# Side-chain swaps in a minibinder against a Bacillaceae DUF1871 domain-containing protein

Target sequence: MEGSSSVSMQRKKEIVNKIINDWDPMGLIAMGAREDRYIVEIEQIVDGLYQTDTVDEFAARIKLCLDYSFSTDFSSITCLQVAVLIWEEVNE

Starting binder: SESFLEALKEAIKEAENADKNSTPEELKDLMAEAAKKFLEEARKEGEGEEFSDEDVILIVYKIGKIYNKKFAEGITFEEVAKRVEQ

All structures and outcomes here were computed rather than measured, with binding judged from the interfaces of predicted complexes.

## Phe38Tyr and Lys62Arg

In the predictions, swapping Phe38Tyr and Lys62Arg into the binder appeared to compromise binding. Phe38, on helix 2, had rested against target Ile77 and Leu80, while Lys62, on helix 3, lay on target Val84 and formed a salt bridge with Glu88. A hydroxyl might sit poorly against the first, aliphatic pair, but the variant could not be placed reliably. The starting design remained the incumbent.

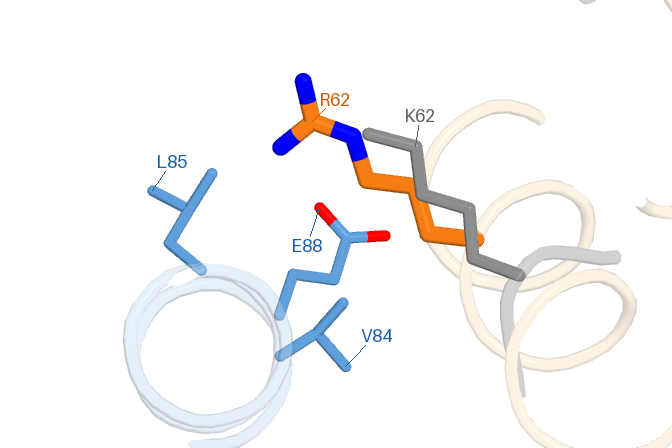
Lys62Arg beside target Val84, Leu85 and Glu88, with the old side chain gray, the new one orange and target residues blue. Only one of the repeated predictions is pictured each time, with dashes for its possible hydrogen bonds; the text follows the consensus of the predictions, so the two can differ.

## Lys13His and Ile59Glu

The variant with Lys13His and Ile59Glu showed far poorer predicted binding and had no dependable pose. Binder Lys13 had made no lasting contact, whereas Ile59, on helix 3, had sat on target Leu80 and Gln81. The cost of burying a carboxylate there seemed the likelier cause.

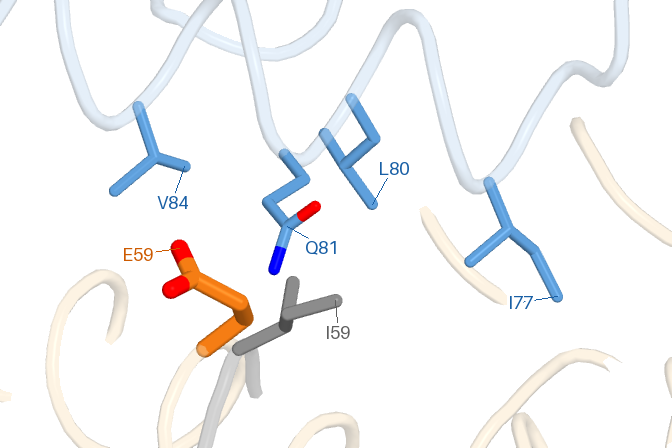
Ile59Glu, overlaid on the earlier pose, with target Ile77, Leu80, Gln81 and Val84.

## Ile59Leu and Lys62Arg

Next to the incumbent, the variant with Ile59Leu and Lys62Arg was predicted to bind better. Leu59 kept target Leu80 and Gln81 and also reached Val84, while Arg62 preserved both of lysine's contacts. Leucine branches farther from the backbone, which may have suited this surface, though neither swap was tested alone. Both were carried forward.

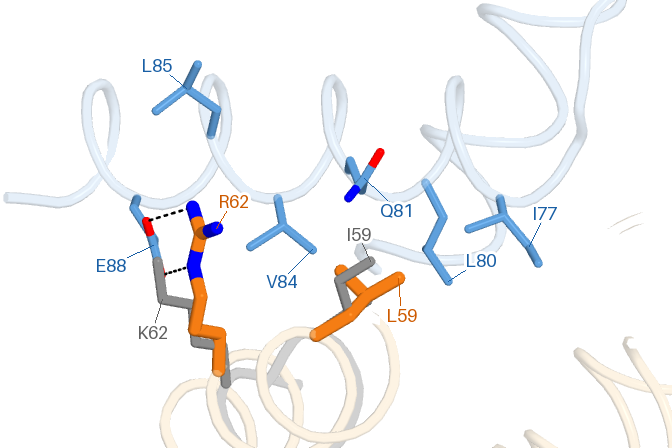
Ile59Leu and Lys62Arg with target Ile77, Leu80, Gln81, Val84 and Glu88.

## Lys9Glu and Ile63Tyr

With Lys9Glu and Ile63Tyr, the variant was expected to bind less avidly than the incumbent. Glu9 lost lysine's contact with target Asp56, plausibly through charge repulsion. Tyr63 kept target Val55 and Leu80 but gave up Val84, as did binder Arg62, suggesting that the ring fitted awkwardly.

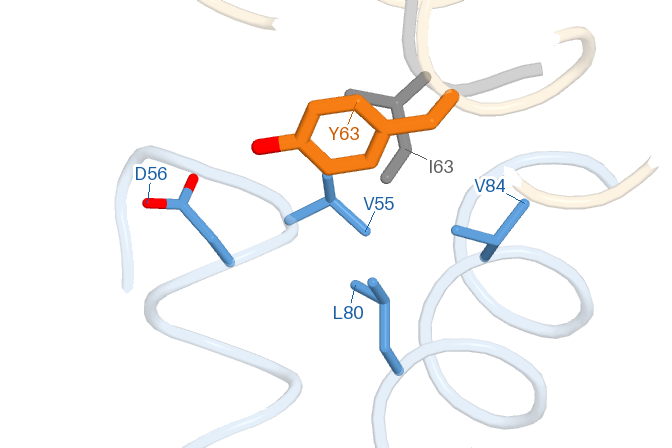
Ile63Tyr among target Val55, Asp56, Leu80 and Val84.

## Arg62Asn and Tyr67Ile

The Arg62Asn and Tyr67Ile swaps seemed to hurt modelled binding. The short, neutral Asn62 lost the salt bridge to target Glu88 and only grazed Val84. Ile67 still touched target Val55, but lacked tyrosine's packing on Thr54 and its hydrogen bonds to Asp56 and the Val55 backbone. New contacts from binder Ile66 evidently did not make up for these losses.

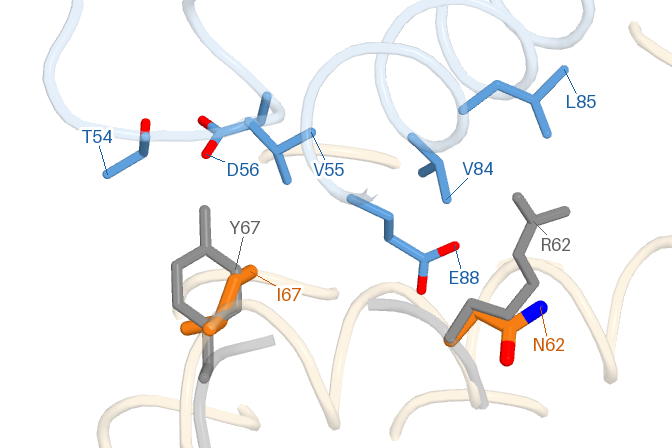
Tyr67Ile and Arg62Asn with target Thr54, Val55, Asp56, Val84 and Glu88.

## Phe51Thr and Leu59Ser

For Phe51Thr with Leu59Ser, the computed verdict was a large loss. Phe51, in a binder loop, had covered target Ile77, Thr78 and Gln81, adjoining the patch under binder Leu59. Two small polar side chains probably left too little nonpolar surface to bury, and no reliable pose emerged.

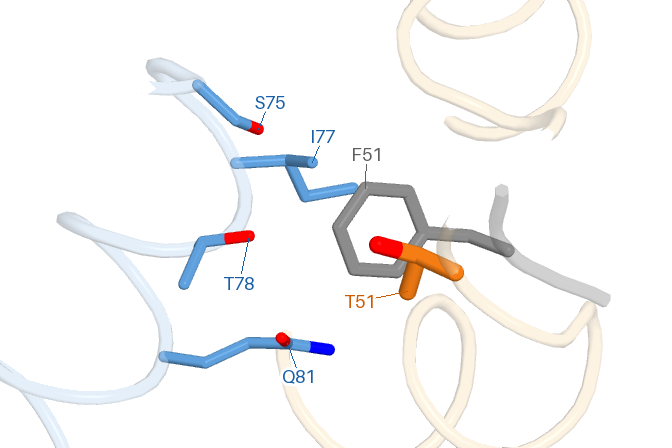
Phe51Thr near target Ser75, Ile77, Thr78 and Gln81.

## Phe4Lys and Arg62Val

By prediction, Phe4Lys and Arg62Val appeared to compromise binding severely. The first put a charge where a ring had met target Ser76 and Ile77, and the second removed the charge paired with target Glu88. Either could have mattered, and the variant's placement was too uncertain to say more.

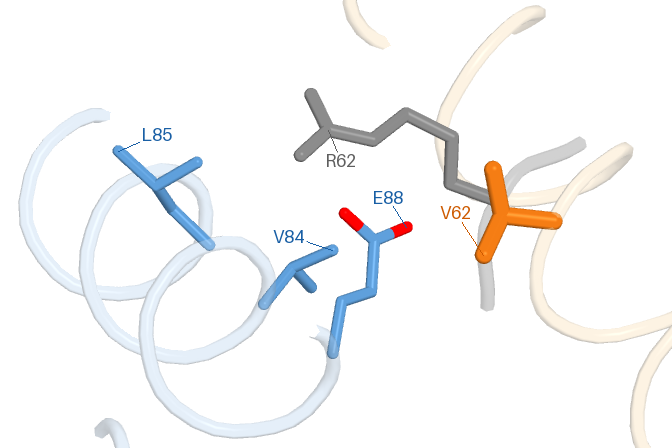
Arg62Val, overlaid on the earlier pose, with target Val84, Leu85 and Glu88.

## Leu59Ile and Ile63Tyr

The variant with Leu59Ile and Ile63Tyr showed poorer computed binding. Back as isoleucine, binder residue 59 no longer reached target Val84. Tyr63 also let go of Val84, although it gained a hydrogen bond to target Asp56. Covering that valine was apparently worth more than the added polar contact.

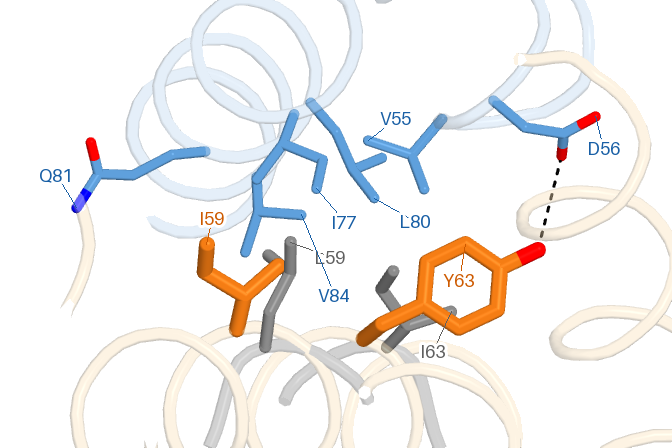
Ile63Tyr and Leu59Ile with target Val55, Asp56, Leu80, Gln81 and Val84.

## Arg62Trp and Tyr67Asn

Against the incumbent, the variant with Arg62Trp and Tyr67Asn was predicted to bind far worse. It gave no trustworthy pose, but tryptophan cannot form a salt bridge with target Glu88, and asparagine was probably too short to replace tyrosine against target Thr54, Val55 and Asp56.

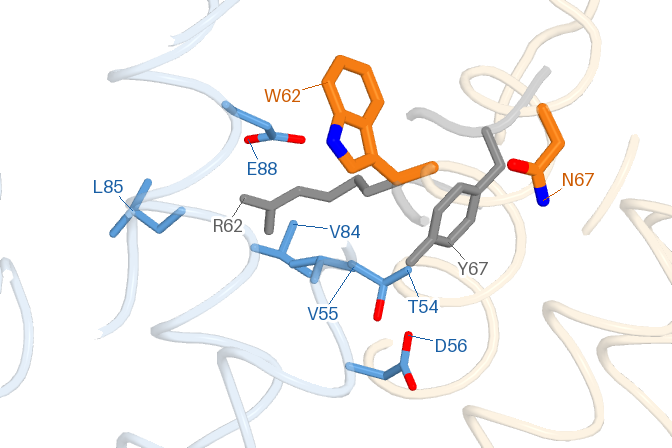
Arg62Trp and Tyr67Asn, overlaid on the earlier pose, with target Thr54, Val55, Asp56, Val84 and Glu88.

## Glu47Leu and Ile66Phe

With Glu47Leu and Ile66Phe, the variant was expected to bind much less avidly, and its position on the target was unresolved. Glu47, in the binder loop, had made hydrogen bonds to target Ser75 and the Ile77 backbone, which a leucine side chain cannot do. Phe66 may also have crowded target Val55 and Trp87, where isoleucine had fitted.

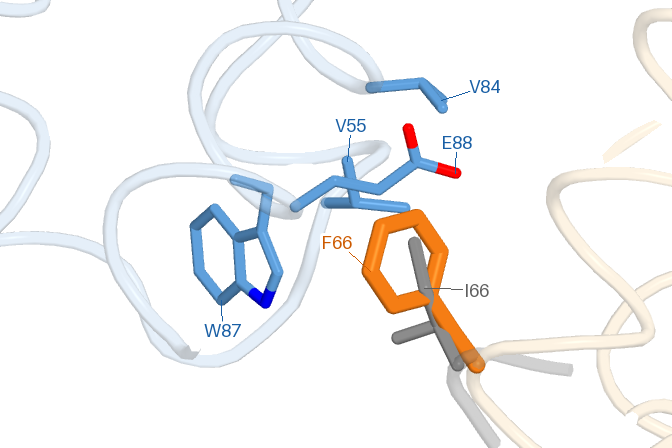
Ile66Phe beside target Val55, Val84, Trp87 and Glu88.

## Ile66Met and Tyr67Lys

The Ile66Met and Tyr67Lys swaps seemed to hurt predicted binding badly, leaving no credible pose. The old pair had spanned target Trp87 and the stretch from Thr54 to Asp56. Two flexible chains, one of them charged, presumably could not reproduce that packing or tyrosine's hydrogen bonds.

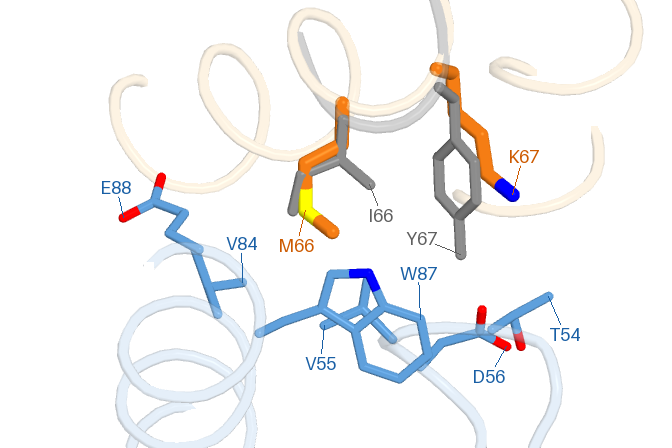
Ile66Met and Tyr67Lys, overlaid on the earlier pose, with target Thr54, Val55, Asp56 and Trp87.

## Phe4Leu and Val80Phe

For Phe4Leu with Val80Phe, the computed verdict was a gain. Leu4 kept target Ile77 but lost Ser76, and binder residue 80, on helix 5, had no persistent target contact in either form. Binder Ile66 picked up target Glu88 while binder Tyr67 lost target Thr54, so the contacts offered no clear explanation. The variant became the incumbent.

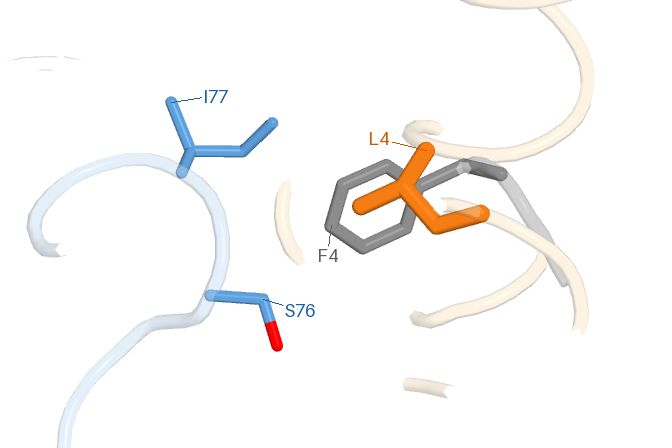
Phe4Leu beside target Ser76 and Ile77.

## Leu4Phe and Leu30Lys

In the models, Leu4Phe and Leu30Lys appeared to boost binding. The restored Phe4 touched target Ser76 in place of Ile77, and binder residue 30, on helix 2, made no regular contact before or after. With Phe4 back, the net advance over the last two variants belonged to Val80Phe and Leu30Lys together, presumably acting indirectly. This variant took over as incumbent.

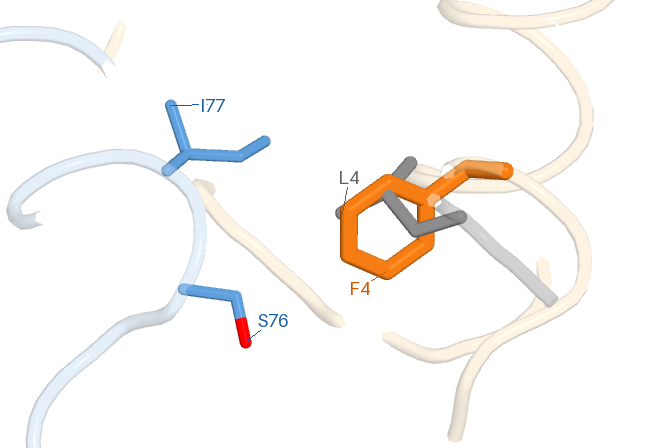
Leu4Phe beside target Ser76 and Ile77.

## Glu16Lys and Val60Met

Next to the incumbent, the variant with Glu16Lys and Val60Met was predicted to bind better. Lys16 only brushed target Thr54, and residue 60 still had no consistent target partner. Some contacts were even lost, including a salt bridge from binder Lys9 to target Asp56. A more positive binder might suit this acidic target, but the contacts did not account for the gain. Both swaps were kept.

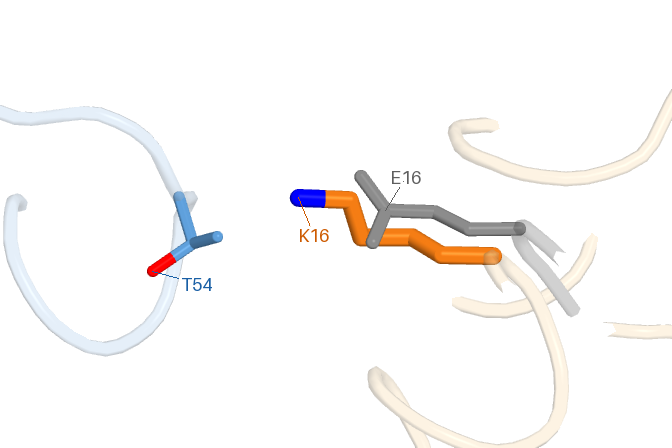
Glu16Lys near target Thr54.

## Phe51Ile and Leu59Met

With Phe51Ile and Leu59Met, the variant was expected to bind far less avidly than the incumbent. Met59 retained all of leucine's partners, but Ile51 fell short of target Thr78. Binder Glu50 also lost its hydrogen bond to that threonine, and binder Ile63 came off target Leu80. Both swaps were hydrophobic, so shape seemed to matter too.

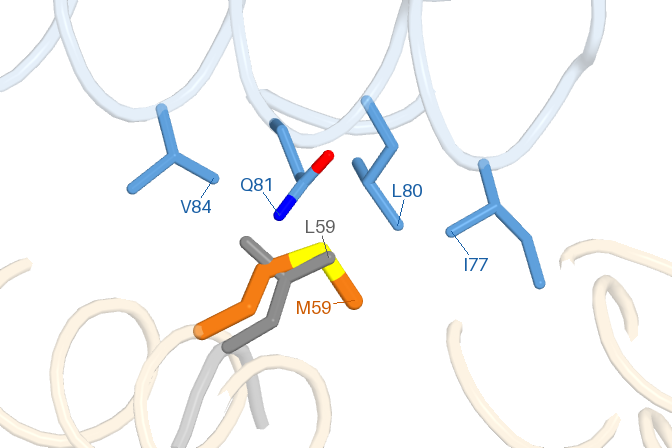
Leu59Met with target Ile77, Leu80, Gln81 and Val84.

## Ile12Glu and Leu59Ala

The Ile12Glu and Leu59Ala swaps seemed to hurt modelled binding greatly, and no convincing pose remained. Ile12 had leaned on target Asp56, which would probably repel a glutamate. Alanine was likely too small to cover target Leu80, Gln81 and Val84 as leucine had.

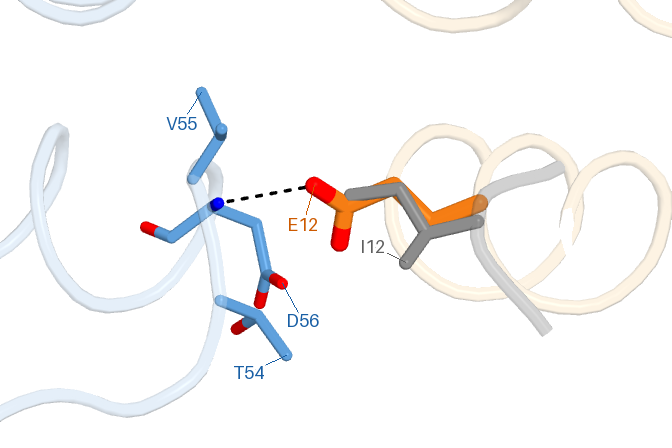
Ile12Glu near target Thr54, Val55 and Asp56.

## The final design and the target's preferences

The best design carried Glu16Lys, Leu30Lys, Ile59Leu, Val60Met, Lys62Arg and Val80Phe. It was predicted to bind far better than the start, through a confidently modelled interface.

Final binder: SESFLEALKEAIKEAKNADKNSTPEELKDKMAEAAKKFLEEARKEGEGEEFSDEDVILLMYRIGKIYNKKFAEGITFEEFAKRVEQ

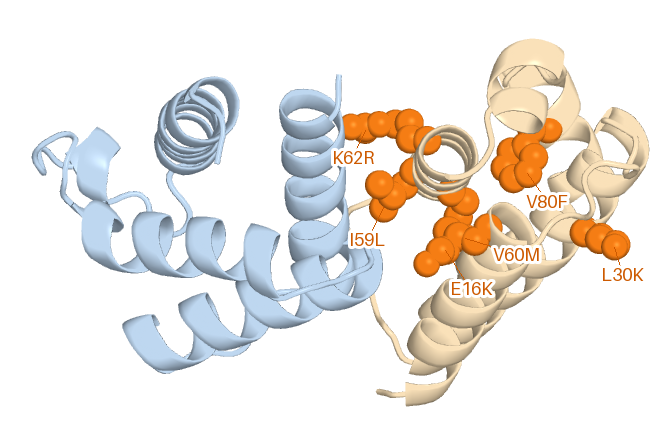
The final complex, with the target pale blue, the binder pale orange and side chains that differ from the start as orange spheres.

The predictions favored a binder whose helix 3 laid branched aliphatic side chains on the target's hydrophobic surface: Leu59 on target Leu80, Gln81 and Val84, Ile63 on target Val55, Leu80 and Val84, and Ile66 on target Trp87. Alongside these, they favored a long cation at binder position 62 to pair with target Glu88, and a tyrosine at 67 to hydrogen-bond to the target's Val55 backbone.

In the binder loop, the preference was for an aromatic Phe51 over target Ile77, Thr78 and Gln81, with Glu47 and Glu50 supplying hydrogen bonds nearby. Binder Phe4, Leu8, Ile12 and Phe38 added nonpolar packing, and some predicted gains came from positions outside the interface.

The predictions disfavored variants with a small or polar residue at binder position 59, tyrosine at 63, no charge at 62, no ring at 51 or 67, or an acid facing target Asp56. Because every variant carried two swaps, these single-position preferences remained inferences, firmest where different pairings agreed.